The binder covers a patch of loops, strand faces and helix edges on a DUF4262 domain-containing protein from Alphaproteobacteria. This surface is rich in acidic side chains, with aromatic and basic ones among them. The binder is an antibody Fv, numbered sequentially along each chain. All structures here are models, and their effects on binding are estimates that no experiment has tested.

Target: MTADEYKAALQSILSAHAPGTLERLNAIKHSLPQKARQVKVGVHPGQSEEGFFDIAVHLEGPDLYVLNKTIASHRFLFEVKCVDGQMQPDVPMFDPDEVAFSVNDVIVDTCIEWVESLWQQLGGVGLPAVIFGDEGYGTTDSKPLLP

Starting design: VH: EVQLVESGGGLIQPGGSLRLSCVVSGFTLSNHGMSWIRQAPGKGLEWVSVIFAKGKTKYADSVKGRFTISRDSSQNTLYLQMNSLRAEDTAVYYCARLTKRNSAWGQGTLVTVSS VL: DIQMTQSPSPLSASVGDRVTITCQASQDIIRKLNWYQQKPGKAPKLLIHDAKYLQAGVPSRFSGSGSGTDFTFTISSLQPEDIATYYCQQSLSFPWTFGGGTKVEIK

This is the structural model for those sequences.
Amino acid sequence: MTADEYKAALQSILSAHAPGTLERLNAIKHSLPQKARQVKVGVHPGQSEEGFFDIAVHLEGPDLYVLNKTIASHRFLFEVKCVDGQMQPDVPMFDPDEVAFSVNDVIVDTCIEWVESLWQQLGGVGLPAVIFGDEGYGTTDSKPLLP
Amino acid sequence: EVQLVESGGGLIQPGGSLRLSCVVSGFTLSNHGMSWIRQAPGKGLEWVSVIFAKGKTKYADSVKGRFTISRDSSQNTLYLQMNSLRAEDTAVYYCARLTKRNSAWGQGTLVTVSS
Amino acid sequence: DIQMTQSPSPLSASVGDRVTITCQASQDIIRKLNWYQQKPGKAPKLLIHDAKYLQAGVPSRFSGSGSGTDFTFTISSLQPEDIATYYCQQSLSFPWTFGGGTKVEIK
């Protein structure tokens, strides 16, 4: 599988997940605590190039614990789980010793594009917003999202 | 099978230098994030440094500017260059590949910094 | 930096007991919490990643739960071979930080 084929496969899976993710984002948008000052969306791949990742919302402001507890039920926009040896959702998985490209770079770059498209559909959340990938991955450290 | 073997530990005086090595087998080193983690005698675990698959590095504040993590992909060897050693650097040093499916640690090498 | 607080610090229990260890993060780490087992003279061994997912080959008597800041590690029926020190570790952000450890001993 090439990097372009992997990106296309991820885009397909993420697109199928988008309606549920938009519902969660709308729930967050309409329940933002008054003390929230910024929304951050984090793309969190695994430390190795195996294909694990999640995407989560982080609220910034005073008392991060209290703030982020308010969104706990909706904060995972996407999550890859291993259940009984099976990936759910069924994302491509890699042996890092056999893959010819950076799996985590493709994950971060693809997920940033996907979340940007969701933010456009959402029309923003009414706060400054950024998206970032975990340090060391992707082509961009952080990027503003539509406020 | 996956193996990680540390070496290069020993007794050194404060202000001295040591270079730790970690030879890996069963996987390609440069495709993985690799860490050094240390454990002072009778104490808990402390993360020291990471090198990401793409070569970016990070360090604990306590070692920043004194320690350098590096690798030689052709020899499947991870290194920790330790300069300006202090008594508080005394520990067993582990190299580790930390993944969700297949975490692997070496046996550790003891570094003792004492006059 | 994110501090990790484990309790109890030492723990003494009988074979067959349910053992519970808690770990509290100083700030929200979502589910980015790992549990390690370290037997005397050995390197740590990863048992649980992302709060609740067991590594392959780890016995089902081990389990984990929690999210946010409060996490729990459970041994449903303590066995003699479970004598070890257990550490939690957050993997959300660098520097990665470990709890102080919980030494589990048989009464």

Each mutant is compared with the template, the best design so far.

## Mutant 1

Should heavy-chain p.Ala53Pro with p.Leu98Trp be considered a gain-of-binding mutant?

Prediction: No, binding is neutral. Position 53, in CDR-H2, goes from grazing target Glu49 to grazing Tyr137. In CDR-H3, the larger tryptophan only brushes target Gln47 and Ser48, as leucine does. Both positions seem peripheral, and the starting design remains the template.

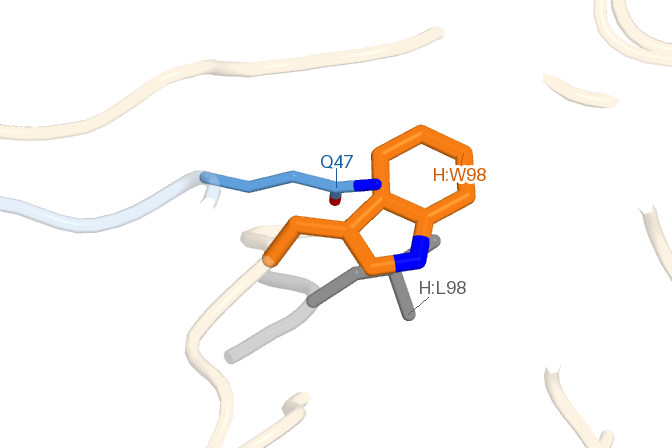
Heavy-chain p.Leu98Trp is shown with target Gln47, with the old side chain gray, the new one orange and the target blue. The close-ups each come from a single predicted structure, whose polar contacts are dashed; the description keeps to bonds found in a majority of the models.

## Mutant 2

Would heavy-chain p.Lys58Val with light-chain p.Asp28Ser, p.Arg31Glu and p.Ser91Asp be expected to raise or lower binding?

Prediction: Lower it, most likely. In the template, heavy-chain Lys58 forms a salt bridge with target Glu135, while light-chain Asp28 and Arg31 pair with target Arg75 and Glu79. The mutant has no reliable pose. Removing complementary charges and adding acids near an acidic surface may explain why.

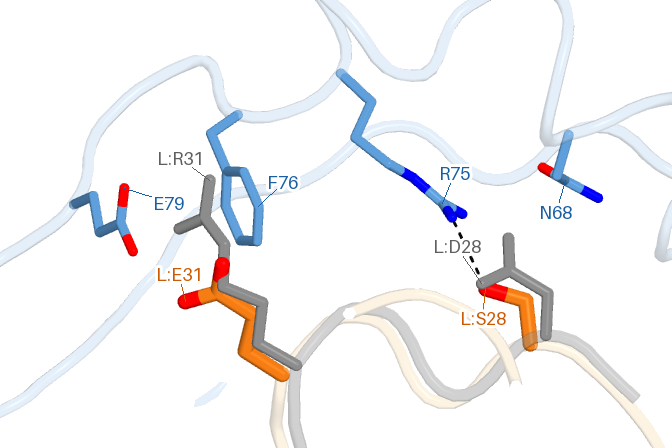
Light-chain p.Arg31Glu and p.Asp28Ser are shown with target Asn68, Arg75, Phe76 and Glu79.

## Mutant 3

Is heavy-chain p.His32Tyr with p.Thr99Asp better than the template for binding, worse, or the same?

Prediction: Better. In CDR-H1, histidine's hydrogen bonds to target Ser48 and Asp97 give way to a tyrosine ring lying against Ser48, Pro96 and Asp97. Position 99, in CDR-H3, moves from target Ser48 to the like-charged Glu50. Broader ring packing may outweigh that repulsion, though neither edit is tested alone. Both enter the template.

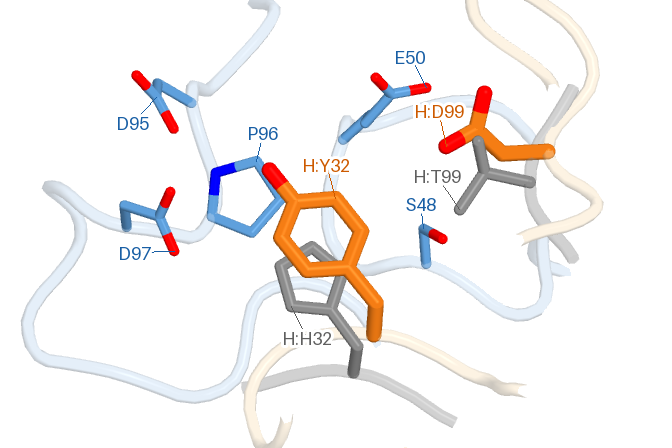
Heavy-chain p.His32Tyr and p.Thr99Asp are shown with target Ser48, Glu50, Pro96 and Asp97.

## Mutant 4

Are heavy-chain p.Tyr32Arg, p.Ala53Tyr and p.Lys58Asn with light-chain p.Asp28Phe favourable or unfavourable for binding?

Prediction: Strongly unfavourable. The edits remove the ring against target Pro96 and the charged partners of target Glu135 and Arg75, while adding bulk at heavy-chain 53. No dependable pose emerges, so the cost cannot be apportioned.

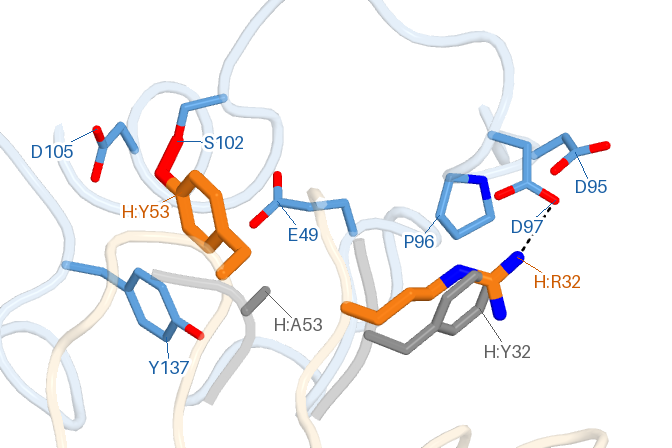
Heavy-chain p.Tyr32Arg and p.Ala53Tyr are shown with target Glu49, Pro96, Asp97 and Tyr137.

## Mutant 5

True or false: does heavy-chain p.Tyr32His with p.Arg101Tyr bind less tightly than the template?

Prediction: True, it binds less tightly. Histidine keeps target Pro96 and hydrogen-bonds to Asp97, but covers less of that loop. Tyr101, in CDR-H3, rests on target Phe52 and Cys82 but gives up arginine's salt bridge to Glu50. Either loss could be responsible.

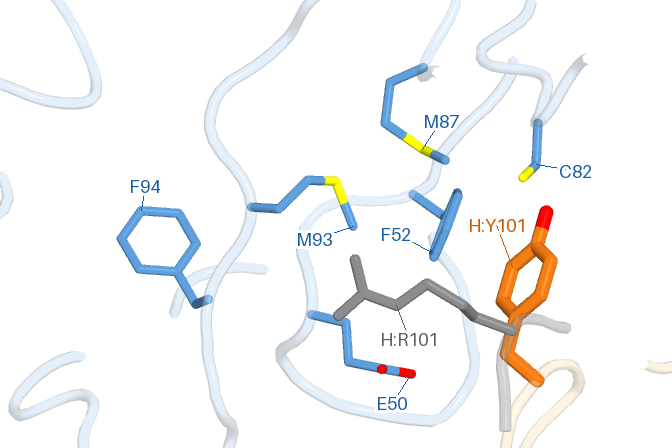
Heavy-chain p.Arg101Tyr is shown with target Glu50, Phe52 and Cys82.

## Mutant 6

Is heavy-chain p.Thr28Ile and p.Lys58Arg with light-chain p.Lys32Tyr and p.Tyr53Thr a gain-of-affinity combination?

Prediction: Yes, affinity improves greatly. Heavy-chain Ile28 trades a side-chain hydrogen bond to target Asp97 for packing, keeping the backbone bond. Heavy-chain Arg58 retains the salt bridge to target Glu135 and adds packing. In CDR-L1, Tyr32 replaces a salt bridge to target Asp54 with a hydrogen bond and leans on His44. Light-chain Thr53 lets go of target Lys81.

The pose shifts, and heavy-chain Asp99 settles against target Gly46 and Gln47. A closer overall fit may explain the gain, which no single edit can claim. All four enter the template.

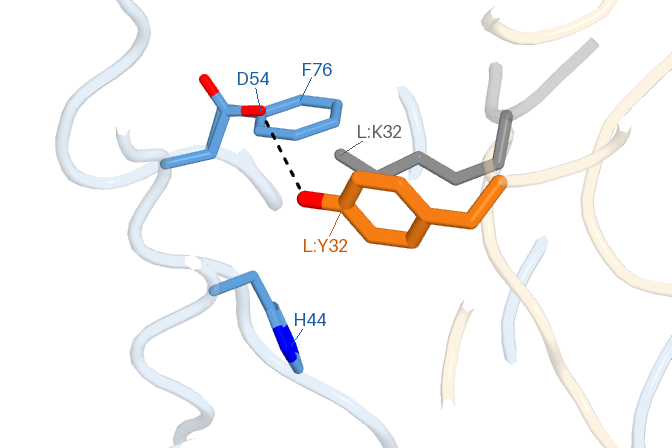
Light-chain p.Lys32Tyr is shown with target His44, Asp54 and Phe76.

## Mutant 7

Should light-chain p.Asp28Asn with p.Tyr32Thr be considered a gain-of-binding mutant?

Prediction: No, it loses much of its binding. Asparagine lacks the charge that pairs with target Arg75, and threonine is probably too short to span target His44 and Asp54. The model finds no convincing pose.

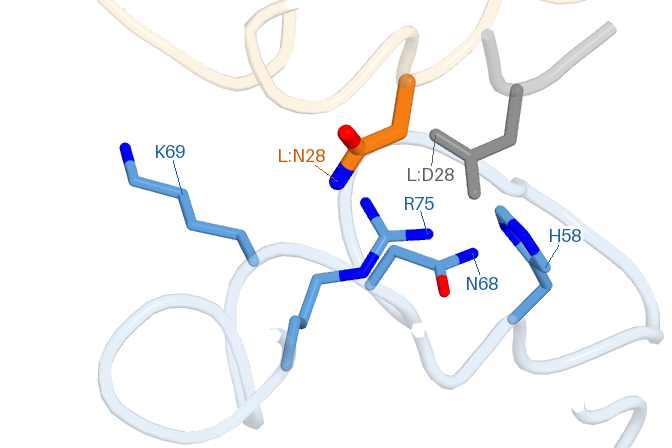
Light-chain p.Asp28Asn is shown with target His58, Asn68 and Arg75.

## Mutant 8

Would heavy-chain p.Phe27Leu and p.Gly33Thr with light-chain p.Ile30Met and p.Leu92Pro be expected to raise or lower binding?

Prediction: Lower it, most likely. Heavy-chain 27 stays marginal, while Thr33 gains packing on target Gln47 and a hydrogen bond to Tyr137. Light-chain Met30 adds target Ala56 to isoleucine's contacts with His58, Arg75 and Phe76. However, light-chain Pro92 leaves target His58, and heavy-chain Lys56 loses its salt bridge to target Glu135. These losses may outweigh the additions.

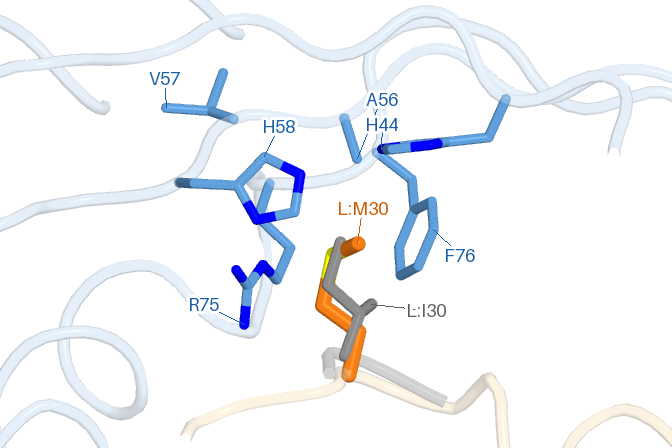
Light-chain p.Ile30Met is shown with target Ala56, His58, Arg75 and Phe76.

## Mutant 9

Is heavy-chain p.Gly33Ala with light-chain p.Phe94Tyr better than the template for binding, worse, or the same?

Prediction: Better. Heavy-chain Ala33 brushes target Tyr137 as well as Gln47. In CDR-L3, tyrosine only grazes target Gln47 and Glu135, whereas phenylalanine packs against Gln47. These light touches do not explain the gain, though heavy-chain Lys100 acquires a backbone hydrogen bond to target Gln47. Both edits enter the template.

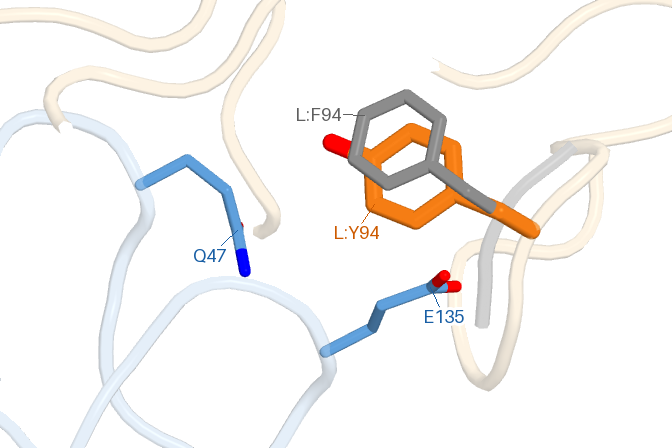
Light-chain p.Phe94Tyr is shown with target Gln47 and Glu135.

## Mutant 10

Is light-chain p.Arg31Ile with p.Ser93Lys favourable or unfavourable for binding?

Prediction: Neither; it looks neutral. Isoleucine keeps the contact with target Phe76 but drops arginine's salt bridges to Asp54 and Glu79. Position 93 makes no lasting contact either way. The bridges may be worth little once the cost of shedding water is paid. The template stands.

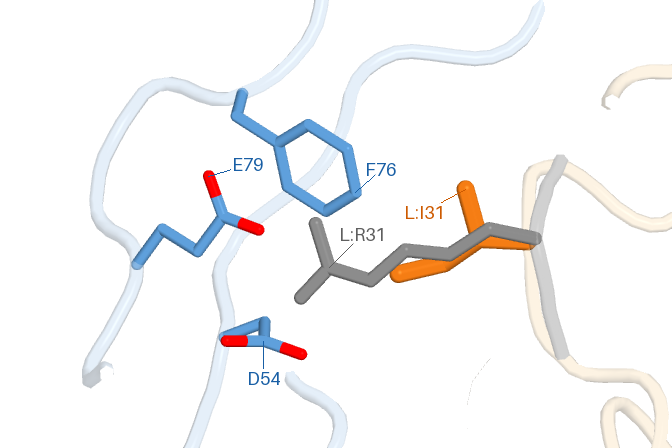
Light-chain p.Arg31Ile is shown with target Asp54, Phe76 and Glu79.

## Mutant 11

True or false: does heavy-chain p.Ile28Thr, p.Tyr32His and p.Arg58Lys with light-chain p.Thr53Tyr bind less tightly than the template?

Prediction: True, far less tightly. All four edits restore starting residues. Heavy-chain Thr28 keeps only its backbone bond to target Asp97, and His32 keeps only target Pro96. Heavy-chain Lys58 still pairs with target Glu135, and light-chain 53 stays out of contact. The loosened hold on the target's Pro96 and Asp97 is the likeliest cause.

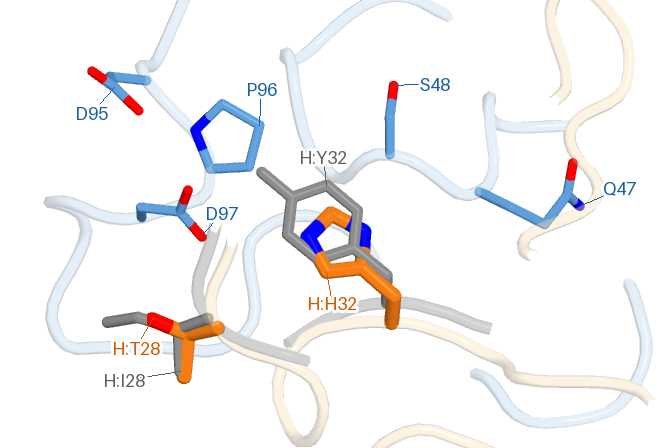
Heavy-chain p.Tyr32His and p.Ile28Thr are shown with target Ser48, Pro96 and Asp97.

## Mutant 12

Is heavy-chain p.Arg101Val with light-chain p.Asp28Arg, p.Leu92Arg and p.Tyr94Glu a gain-of-affinity combination?

Prediction: No, it sharply reduces affinity. In the template, heavy-chain Arg101 lies on target Phe52 and hydrogen-bonds to the Val80 backbone, probably beyond valine's reach. The light-chain edits would put like charges near target Arg75 and Glu135 and replace the leucine against His58. With no trustworthy pose, these explanations remain conjecture.

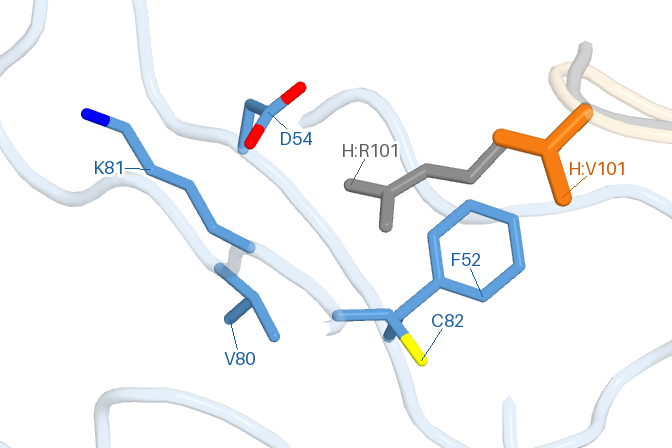
Heavy-chain p.Arg101Val is overlaid on the template's pose with target Phe52, Val80 and Lys81.

## Mutant 13

Should heavy-chain p.Asn31Val, p.Lys100His and p.Arg101Met with light-chain p.Tyr32Lys be considered a gain-of-binding mutant?

Prediction: No, it loses binding heavily. Heavy-chain Val31 touches target Pro96 but cannot make asparagine's hydrogen bonds to Pro96 and Asp97. His100 moves to target Gly46 and Phe52, giving up lysine's bonds to Gln47 and Asp134, and Met101 disengages. Light-chain Lys32 forms a salt bridge with target Asp54 but leaves His44. The lost polar anchors probably add up.

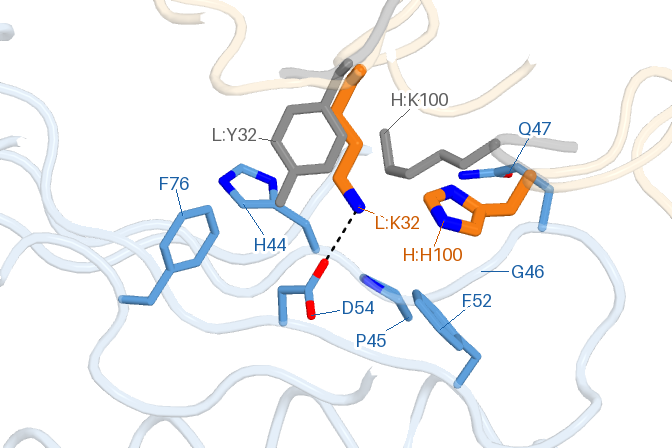
Heavy-chain p.Lys100His and light-chain p.Tyr32Lys are shown with target His44, Gly46, Gln47, Phe52 and Asp54.

## Mutant 14

Would heavy-chain p.Ile28Val with p.Phe52Asn be expected to raise or lower binding?

Prediction: Lower it, most likely. Valine preserves isoleucine's contacts with target Asp97. In CDR-H2, the ring lying across target Glu135 and Gly136 is exchanged for a hydrogen bond to the Glu135 backbone. That bond may be poor compensation for a flat packing surface, though the shorter valine could also contribute.

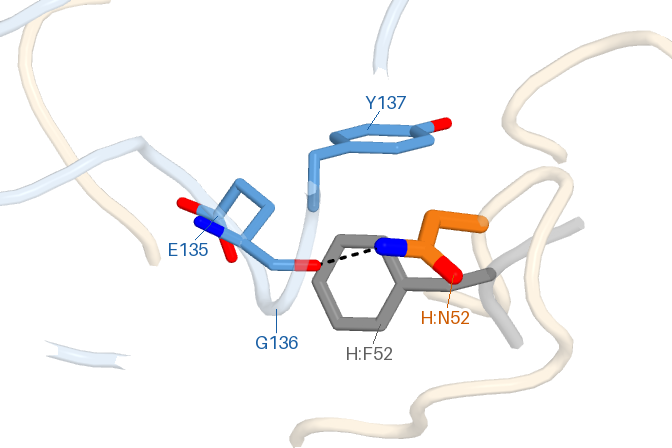
Heavy-chain p.Phe52Asn is shown with target Glu135, Gly136 and Tyr137.

## Mutant 15

Is light-chain p.Asp28Asn with p.Tyr32Arg better than the template for binding, worse, or the same?

Prediction: Much worse. Arginine could in principle pair with target Asp54, but the ring against His44 is gone, as is the charge facing Arg75. No pose is well supported. This holds for every mutant so far that replaces light-chain Asp28, although each carries other edits too.

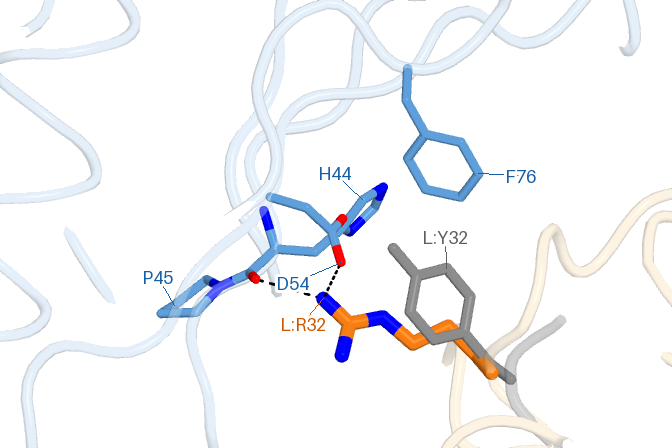
Light-chain p.Tyr32Arg is shown with target His44, Asp54 and Phe76.

## Mutant 16

Is heavy-chain p.Tyr32Thr with light-chain p.Leu92Arg favourable or unfavourable for binding?

Prediction: Very unfavourable. Threonine hydrogen-bonds to target Ser48 and the Gln47 backbone but abandons Pro96 and Asp97. Light-chain Arg92 swings from target His58 to His44 and Phe132. Heavy-chain Asp99 and light-chain Asp50 end up near target Glu50 and Asp54, respectively, so repulsion may compound the lost packing.

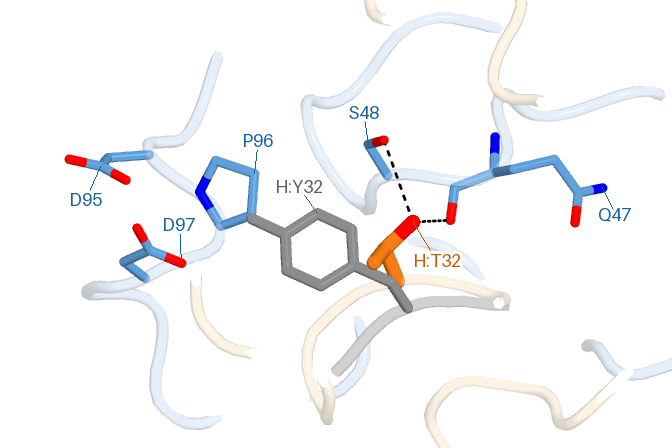
Heavy-chain p.Tyr32Thr is shown with target Gln47, Ser48, Pro96 and Asp97.

## Mutant 17

True or false: does heavy-chain p.Tyr32Phe with p.Asp99Leu bind less tightly than the template?

Prediction: True, by a wide margin. Phenylalanine touches target Glu49 and Pro96 but lacks the hydroxyl to bond with Asp97. Leucine packs against target Ser48, Glu49 and Pro96 but forfeits aspartate's hydrogen bonds to Gln47 and Ser48. Despite new salt bridges elsewhere, nonpolar packing seems unable to replace this polar network.

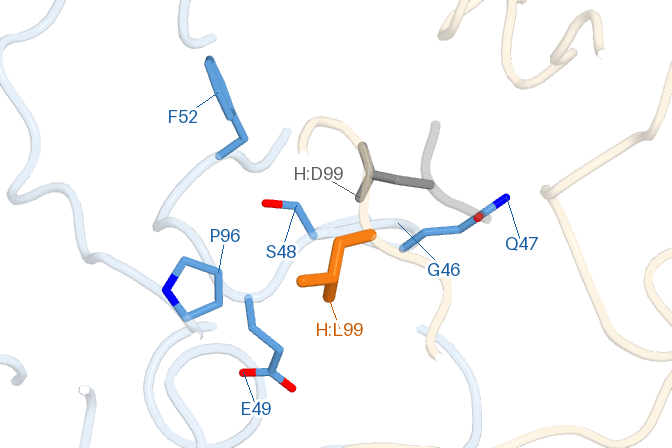
Heavy-chain p.Tyr32Phe and p.Asp99Leu are shown with target Gln47, Ser48, Glu49 and Pro96.

## What the target wants

The best design is mutant 9, predicted to bind far better than the start, with a confidently modelled interface. It carries heavy-chain p.Thr28Ile, p.His32Tyr, p.Gly33Ala, p.Lys58Arg and p.Thr99Asp, plus light-chain p.Lys32Tyr, p.Tyr53Thr and p.Phe94Tyr.

Final design: VH: EVQLVESGGGLIQPGGSLRLSCVVSGFILSNYAMSWIRQAPGKGLEWVSVIFAKGKTRYADSVKGRFTISRDSSQNTLYLQMNSLRAEDTAVYYCARLDKRNSAWGQGTLVTVSS VL: DIQMTQSPSPLSASVGDRVTITCQASQDIIRYLNWYQQKPGKAPKLLIHDAKTLQAGVPSRFSGSGSGTDFTFTISSLQPEDIATYYCQQSLSYPWTFGGGTKVEIK

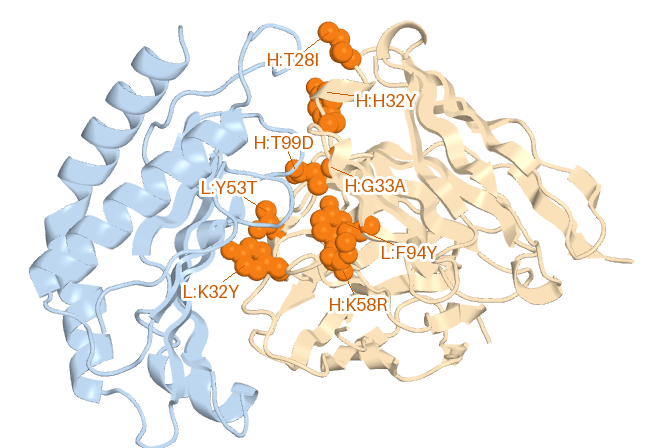
The final complex shows the target in pale blue, the binder in pale orange and the side chains that differ from the start as orange spheres.

Because the edits come in groups, preferences at single positions are inferences. On the heavy chain, the predictions favor Ile28, Asn31 and Tyr32 around target Pro96 and Asp97, combining packing with hydrogen bonds. They favor Asp99 as a hydrogen-bond acceptor for target Gln47 and Ser48, with long basic side chains at 100 and 101 reaching target Asp134 and the Val80 backbone. Around target Glu135 and Asp105, they favor a ring at heavy-chain 52 and positive charges at 54, 56 and 58.

On the light chain, they favor an acid at 28 facing target Arg75, tyrosine at 32 spanning target His44 and Asp54, and aliphatic side chains at 30 and 92 against target His58. Light-chain 31 and 93 and heavy-chain 53 and 98 appear more tolerant.

The predictions disfavor removing the charge at light-chain 28, replacing either chain's Tyr32, and trading the polar anchors of CDR-H3 for nonpolar bulk.